Antibody Fv designs against a Blautia HTH AraC/XylS-type domain-containing protein

Target sequence: MQKLFKKYEGISITEYILDIKIEAACNMLRYSDRQIQEIAEYLHYGSISHFSTAFRKKMHQSPKEYRDQNRKTVF

Starting Fv: VH: EVQLVESGGGLVQPGGSLRLSCAASGFTFSSYEMHWVRQAPGKGLEWVAYIYPSSSNTYYADSVKGRFTISADTSKNTAYLQMNSLRAEDTAVYYCAREGDINNDVVAVFEYWGQGTLVTVSS VL: DIQMTQSPSSLSASVGDRVTITCRASQSISDYLAWYQQKPGKAPKLLIYSSSTLQSGVPSRFSGSRSGTDFTLTISSLQPEDFATYYCQQYDDDNTFTFGQGTKVEIK

Predicted structure:
Amino acid sequence: MQKLFKKYEGISITEYILDIKIEAACNMLRYSDRQIQEIAEYLHYGSISHFSTAFRKKMHQSPKEYRDQNRKTVF
Amino acid sequence: EVQLVESGGGLVQPGGSLRLSCAASGFTFSSYEMHWVRQAPGKGLEWVAYIYPSSSNTYYADSVKGRFTISADTSKNTAYLQMNSLRAEDTAVYYCAREGDINNDVVAVFEYWGQGTLVTVSS
Amino acid sequence: DIQMTQSPSSLSASVGDRVTITCRASQSISDYLAWYQQKPGKAPKLLIYSSSTLQSGVPSRFSGSRSGTDFTLTISSLQPEDFATYYCQQYDDDNTFTFGQGTKVEIK
């Protein structure tokens, strides 16, 4: 806990966890065909609206817009 | 086709209780937020509450918090609104509504609505 | 809470007129605004989401636009079936879902 907090000076543990969740969401949006509500559930968001709002506030675009712009071919 | 059918409205005295039901069909019930939106006679729309059935997490407008309880029974594809300590200002048509599909970027808007059920709180 | 101020409260117009309804948010909501049409005795119907995206099946005479915190619904050529009350709704905050107070459109 203290070592992890020191590594990310200037942000709370809550903010750090949010950043990791959004990064994971971005990876799943780029590299998978999972439905967006399944991504939200996997990352333990309480609702689809909460996930959408959190993603939009961090990424300045919707999860679908992000996927459409950044989708990778998965082999 | 998506269908939402409200029931349970009626006349109730102030301080009384009433339970509304929203029977849903035509979609995977657990995958969509189910909302209640009300409209007082001659007035505008007011969001009341939602539940995400997959998580059972619930959210409420401040005006109803502590008095209303939203719930869902996924085995019956039905959402419920338990209304307690009713007041005259709770008089409204109550609509259930389904949120749009986040995979089509129709999120947090009310794509499908029921016909509404009238709740009248009066002495 | 995000407040939505809708104007005008009512208007009268003739068939064929261009009609403009405005909704102003009390803070930035980006493009996260929807427009609904409601006819007497009926549930609301979604017209537009994301400020300007037309819902499937909605006639192309309806359009939406944003300038900062000001949002506009336009009906390019009013039809008799467009007699209704129109509501905006913000969805930038997942816990409030605030509606404007409505605009009643009457046909002369």

The site centres on the target's G46–S47 loop and the helix running from I48 to K57. Target Q35, I36, Q37 and E41 flank this stretch, and S62, K64 and E65 form another edge. All structures and binding outcomes here are computed, not measured. Residues are numbered sequentially along each chain, not by an antibody scheme. Each trial modifies the working design, meaning the best so far, and is compared with it.

1. Heavy S54K/I102Y/N104Q is applied to the starting Fv. In CDR-H2, S54 hydrogen-bonds to target E41. In CDR-H3, I102 rests against target I36, Q37 and I48, while N104 grazes target K64. When these changes are introduced, predicted binding improves, and all three are carried forward. K54 forms a salt bridge with E41, Y102 covers the same patch as the isoleucine, and Q104 stays peripheral. Charge pairing and a broader aromatic surface are both plausible gains, but their contributions cannot be separated.

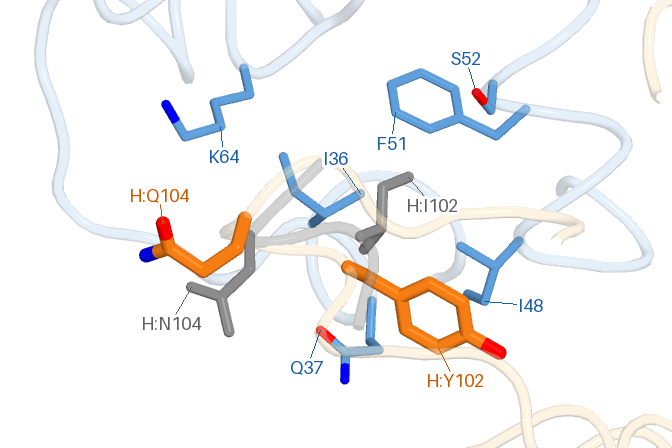
Heavy I102Y/N104Q near target I36, Q37, I48, F51, S52 and K64, with old side chains gray, new ones orange and target residues blue. Each close-up shows one of several predicted models, with close polar atoms joined by dashes; the discussion ignores those that don't recur across predictions.

2. Heavy Y32G/N103Y alters CDR-H1 and CDR-H3. Y32 only brushes target Q37, whereas N103 fits against target Q35 and I36 and hydrogen-bonds to Q35, Q37 and the I36 backbone. The pair is predicted to be strongly detrimental to binding and is dropped. The variant has no reliable modelled placement on the target. A bulky tyrosine may not fit where the small amide bonds, and glycine may loosen CDR-H1.

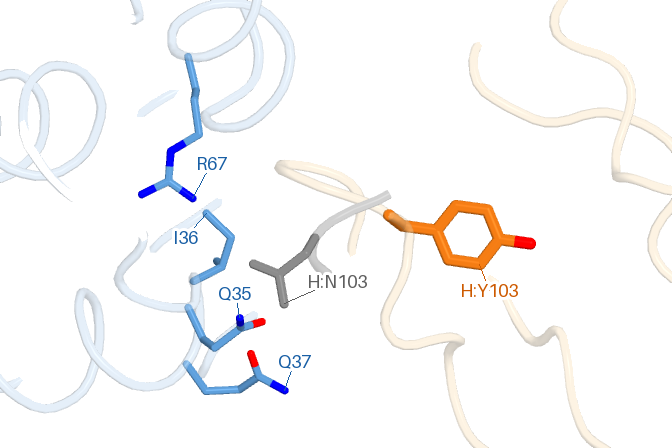
Heavy N103Y, overlaid on the earlier design's pose, with target Q35, I36, Q37 and R67.

3. Light D94Y replaces a CDR-L3 aspartate that lies against target S49, H50 and T53 and hydrogen-bonds to H50. With this change, the Fv is expected to bind more avidly, and Y94 joins the working design. The tyrosine meets the same residues without that hydrogen bond, and light N95 also loses its bond to H50. Light D92 gains a salt bridge to target R56 and a bond from its backbone to target K57. An aromatic ring probably covers this helix face better than a small carboxylate, which is costly to shield from water.

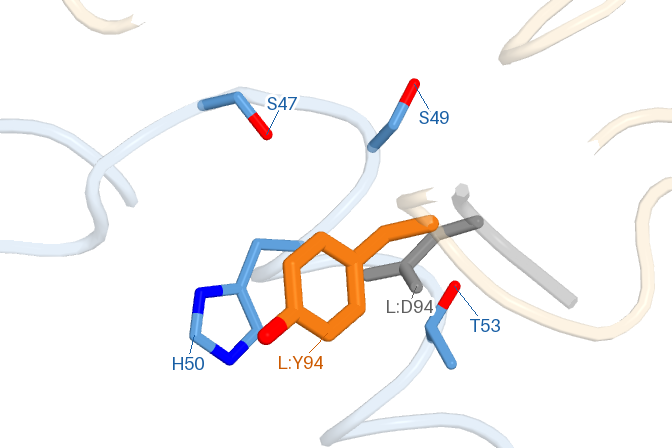
Light D94Y with target S47, S49, H50 and T53.

4. Heavy Y32F/light F97Y removes a hydroxyl from one ring and adds one to another. Heavy Y32 has marginal contact with target Q37, and light F97 in CDR-L3 has no lasting target contact. Engineered into the working design, the pair loosens predicted binding and is not kept. F32 still skims Q37, and Y97 just reaches target S49. Heavy V107 leaves target I48, and light D92 loses its salt bridge to target R56. Contacts at the changed positions do little to explain the decline.

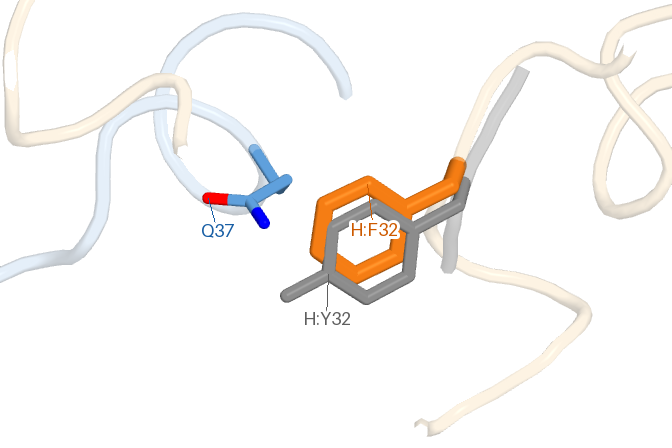
Heavy Y32F with target Q37.

5. Heavy Y32L/Y59I puts aliphatic side chains in place of tyrosines at the rim: Y32 near target Q37, and CDR-H2 Y59 near target G46 and S47. When the pair is introduced, computed binding declines sharply, so the working design stands. No dependable pose emerges. Since both rings touch the target so lightly, one or both may matter more for holding the antibody's loops in shape.

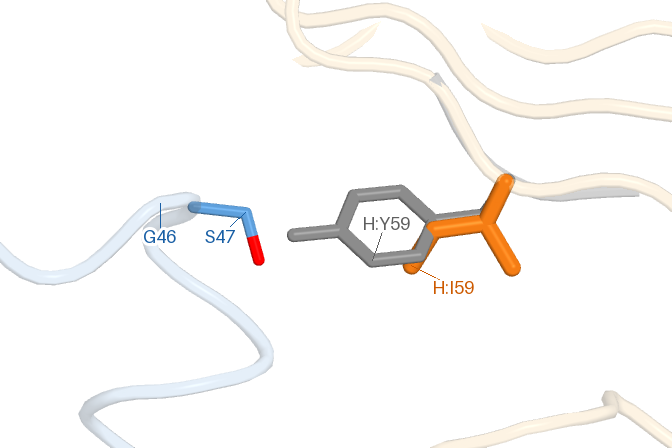
Heavy Y59I, overlaid on the earlier design's pose, with target G46 and S47.

6. Heavy K54N/Y59Q replaces the lysine paired with target E41 and the tyrosine bordering target G46 and S47. These changes are predicted to be highly detrimental and are discarded. N54 makes a neutral hydrogen bond to E41, Q59 has no persistent contact, and heavy E33 no longer presses against target S49. Losing the charge pair, the ring at position 59, or both could be responsible.

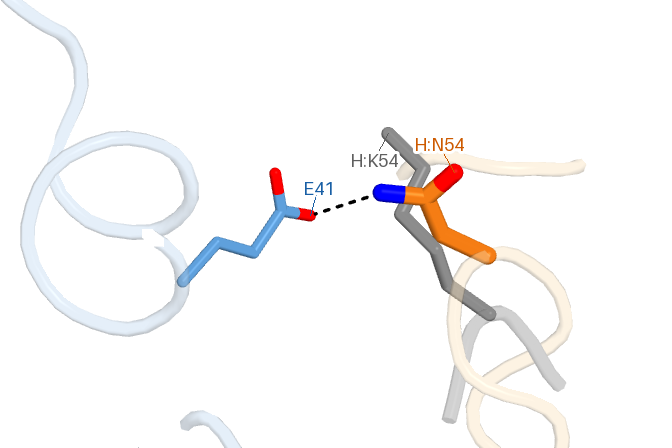
Heavy K54N with target E41.

7. Light Y94K exchanges the ring lying on target S49, H50 and T53 for a flexible, positively charged side chain. With it, the Fv is expected to bind less avidly, so Y94 stays. K94 still meets H50 and T53 but no longer covers S49, and the light D92 backbone loses its bond to target K57. Tyrosine now outperforms both an acid and a base here, suggesting a preference for a broad, uncharged surface.

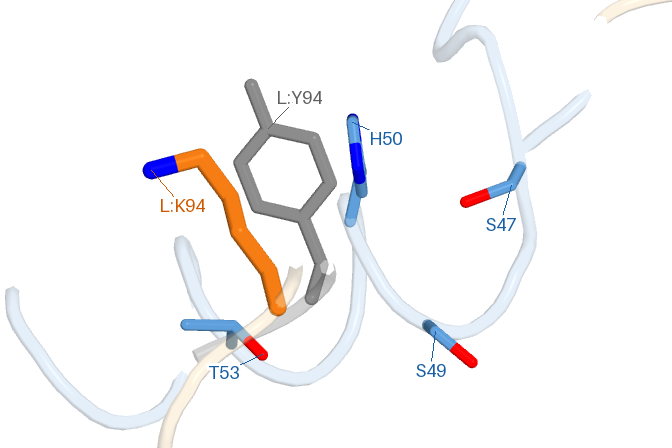
Light Y94K with target S47, S49, H50 and T53.

8. Heavy Y102F/N103R is combined with light Y91R. Y102 contacts target Q37 and I48, N103 hydrogen-bonds to target Q37 and the I36 backbone, and the Y91 backbone bonds to target R56. Built into the working design, the set weakens predicted binding and is not kept. The pose shifts: F102 retains only I48, R103 has no stable partner, and R91 lies against target S49 and H50, bonding to S49. Heavy E33 loses its bonds to the backbone of target I48 and S49. The new contacts apparently fail to make up for those displaced.

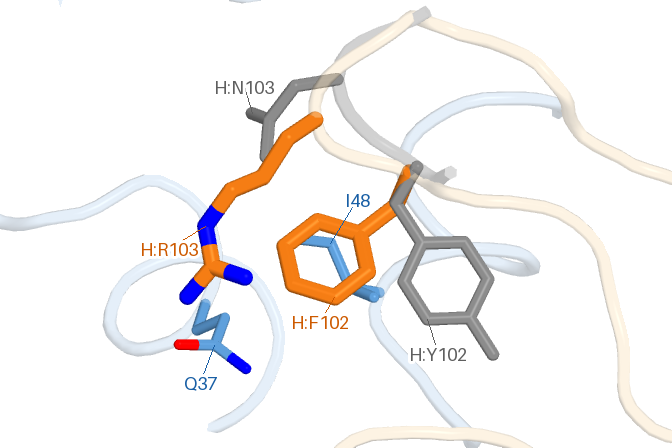
Heavy Y102F/N103R with target Q37 and I48, the old binder overlaid on the new pose.

9. Heavy Y52M/light Y32R changes CDR-H2 and CDR-L1. Heavy Y52 hydrogen-bonds to target E41 and rests on target S47 and I48, while light Y32 lies against target R56. The pair is predicted to be severely detrimental and is dropped. The modelled complex is too uncertain to assign contacts. Methionine cannot replace the hydroxyl's bond, and an arginine beside R56 may be repelled.

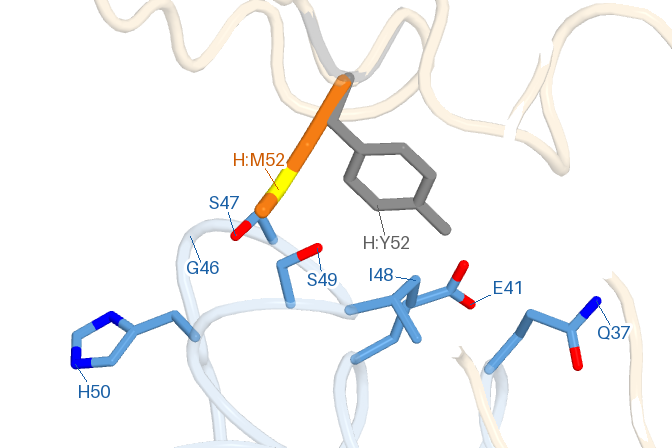
Heavy Y52M, overlaid on the earlier design's pose, with target Q37, E41, G46, S47, I48, S49 and H50.

10. Light F97Y, now alone, adds a hydroxyl to a ring with no regular target contact. With it, the Fv is expected to bind much as before, and the working design keeps F97. Y97 grazes target S49, and the salt bridge from light D92 to target R56 disappears at little apparent cost. This points to heavy Y32F, alone or in combination, as the likely liability in trial 4.

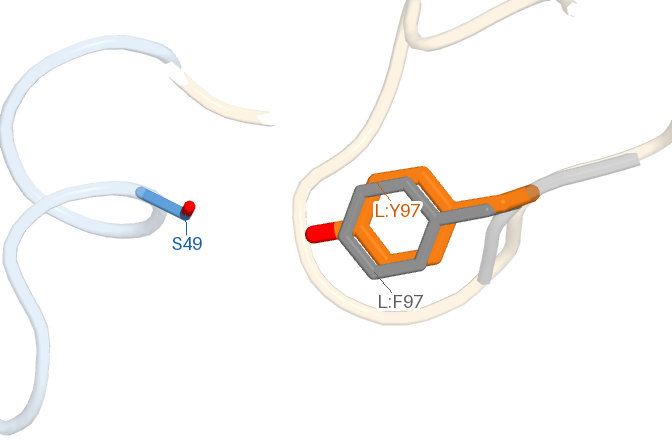
Light F97Y with target S49.

11. Heavy Y59F removes the hydroxyl from the ring at the edge of target G46 and S47. Engineered into the working design, the change roughly preserves predicted binding and is not adopted. F59 settles against S47, and light D92 again loses its salt bridge to target R56. The hydroxyl seems dispensable. The ring may matter, although trials 5 and 6 remove it only alongside other changes.

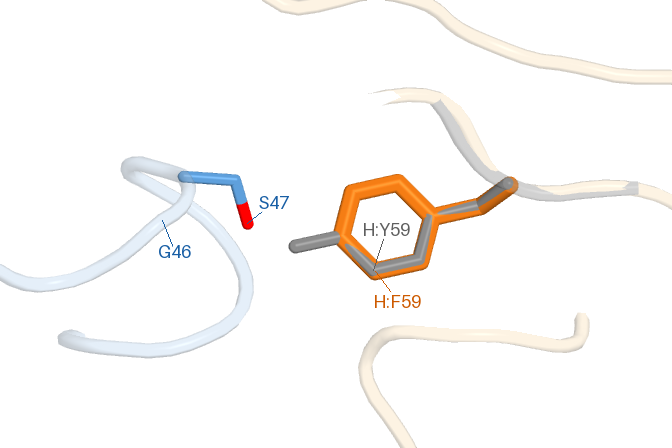
Heavy Y59F with target G46 and S47.

12. Heavy Y52N/E99Q comes with light D92Q. Y52 bonds to target E41 and covers S47 and I48, E99 in CDR-H3 bonds to target S49, and D92 forms salt bridges with target R56 and K57. When these amides are introduced, predicted binding falls steeply, and none is kept. No trustworthy pose results. Asparagine is probably too short to do the tyrosine's job, and neutralising the acids may reduce attraction to the basic helix.

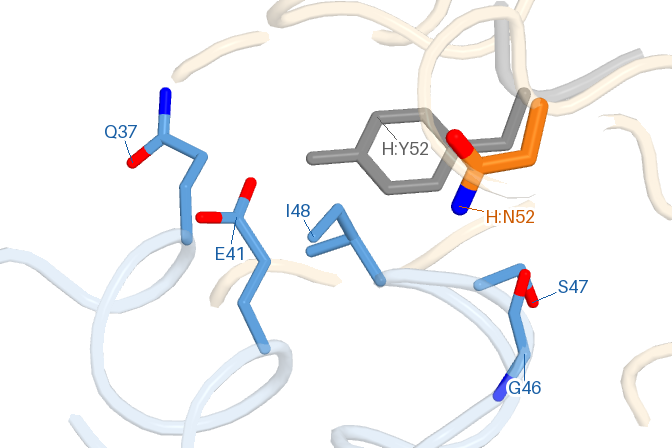
Heavy Y52N, overlaid on the earlier design's pose, with target Q37, E41, G46, S47 and I48.

13. Heavy S55D/light Y94K affects a CDR-H2 serine bonded to the target G46 backbone and the tyrosine on target S49, H50 and T53. The pair is predicted to be very detrimental and is discarded. Its placement on the target is unresolved. Y94K alone costs less, so S55D probably adds harm: a charged aspartate cannot donate a hydrogen bond to a backbone carbonyl as serine can.

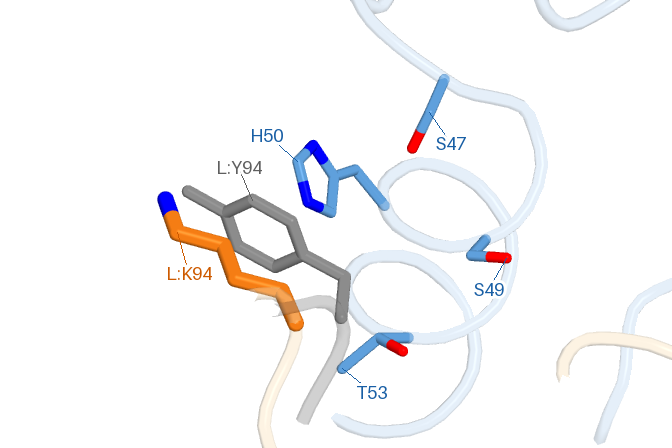
Light Y94K with target S47, S49, H50 and T53.

14. Heavy D105N/light Y32K removes a negative charge and adds a positive one. D105 in CDR-H3 bonds to target S62 and touches K64, close to the like-charged E65, while light Y32 contacts target R56. With these changes, the Fv is expected to bind far less avidly, and the working design stands. There is no reliable structure to inspect. Any relief near E65 may be outweighed by lost attraction to K64 or by placing lysine beside R56.

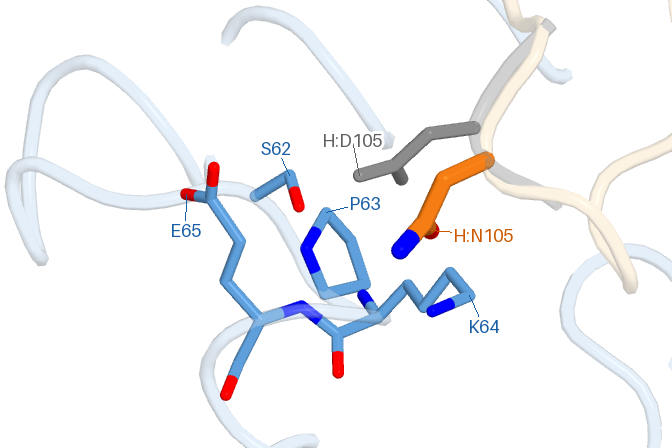
Heavy D105N, overlaid on the earlier design's pose, with target S62, P63, K64 and E65.

15. Heavy A108Q/light Q55L changes a CDR-H3 alanine that scarcely reaches target S49 and a CDR-L2 glutamine with no consistent target contact. Engineered into the working design, the pair tightens predicted binding and is carried forward. Q108 lies against S49 and hydrogen-bonds to target T53 and R56, while L55 stays outside the interface. Some contacts lapse, including heavy V107 with target I48 and light Y94 with target T53. The reach of Q108 offers a plausible explanation, but an indirect effect of L55 cannot be excluded.

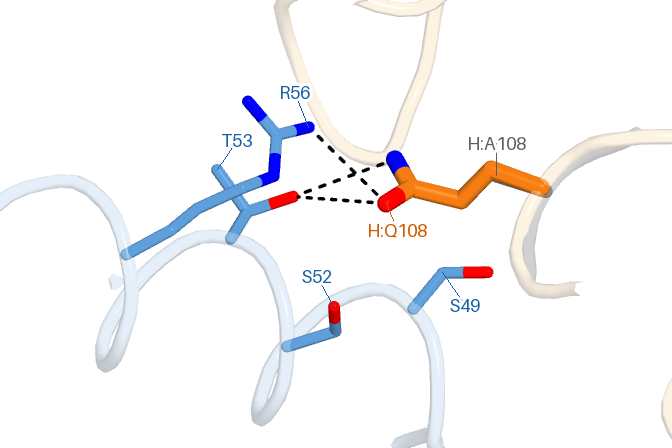
Heavy A108Q with target S49, S52, T53 and R56.

16. Heavy Y52L/Y59V/Y102F replaces tyrosines with purely hydrophobic residues. Y52 engages target E41, S47 and I48, Y59 borders target G46 and S47, and Y102 covers target I36, Q37 and I48. When the set is introduced, computed binding declines greatly, and it is dropped. L52 makes only glancing contacts and has no bond to E41, V59 falls short of the target, and F102 gives up I36. Heavy E33 also loses its bond to S47. The smaller CDR-H2 side chains probably leave this target loop poorly enclosed, though no change is isolated.

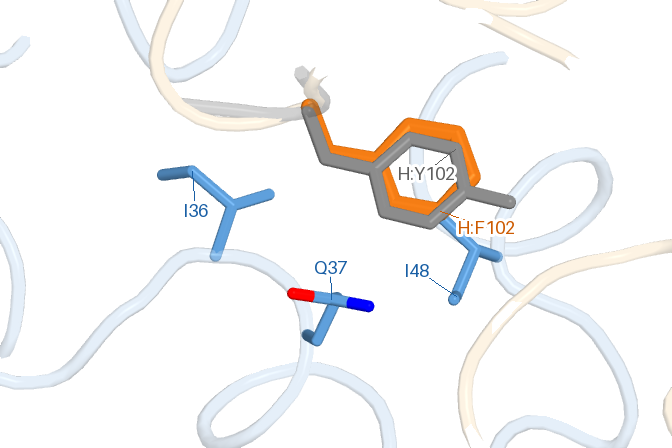
Heavy Y102F with target I36, Q37 and I48.

The best design overall comes from trial 15. It carries heavy S54K/I102Y/N104Q/A108Q and light Q55L/D94Y, and is predicted to bind far better than the starting Fv, with a confidently modelled interface.

Final Fv: VH: EVQLVESGGGLVQPGGSLRLSCAASGFTFSSYEMHWVRQAPGKGLEWVAYIYPKSSNTYYADSVKGRFTISADTSKNTAYLQMNSLRAEDTAVYYCAREGDYNQDVVQVFEYWGQGTLVTVSS VL: DIQMTQSPSSLSASVGDRVTITCRASQSISDYLAWYQQKPGKAPKLLIYSSSTLLSGVPSRFSGSRSGTDFTLTISSLQPEDFATYYCQQYDDYNTFTFGQGTKVEIK

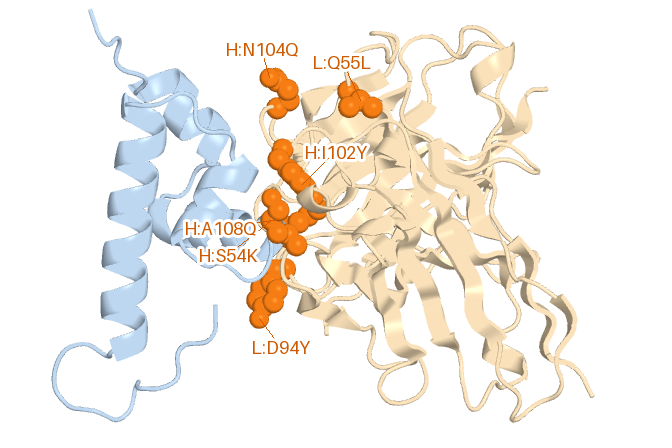
The whole final complex, with the target pale blue, the binder pale orange and side chains that differ from the start as orange spheres.

The predictions favor a polar network around target G46 to S49, supplied by heavy E33, Y50, Y52, S55, N57 and E99, with a positive heavy K54 opposite target E41. Toward target Q35 to Q37, they favor an aromatic heavy Y102 beside the small amide of heavy N103, while heavy D105 meets target S62 and K64. Along the target helix, they favor an uncharged ring at light 94, the only gain shown by a lone change, and a long amide at heavy 108 reaching target T53 and R56. At the helix's basic end, light Y32 and the backbones of light Y91 and D92 hold target R56, and light D93 pairs with target K57 in the final model.

The predictions argue against a charge at light 94. On the less direct evidence of combined changes, they also disfavor positive residues at light 32, an acid at heavy 55, bulky residues at heavy 103, replacing heavy Y32, and losing the rings at heavy 52 and 59.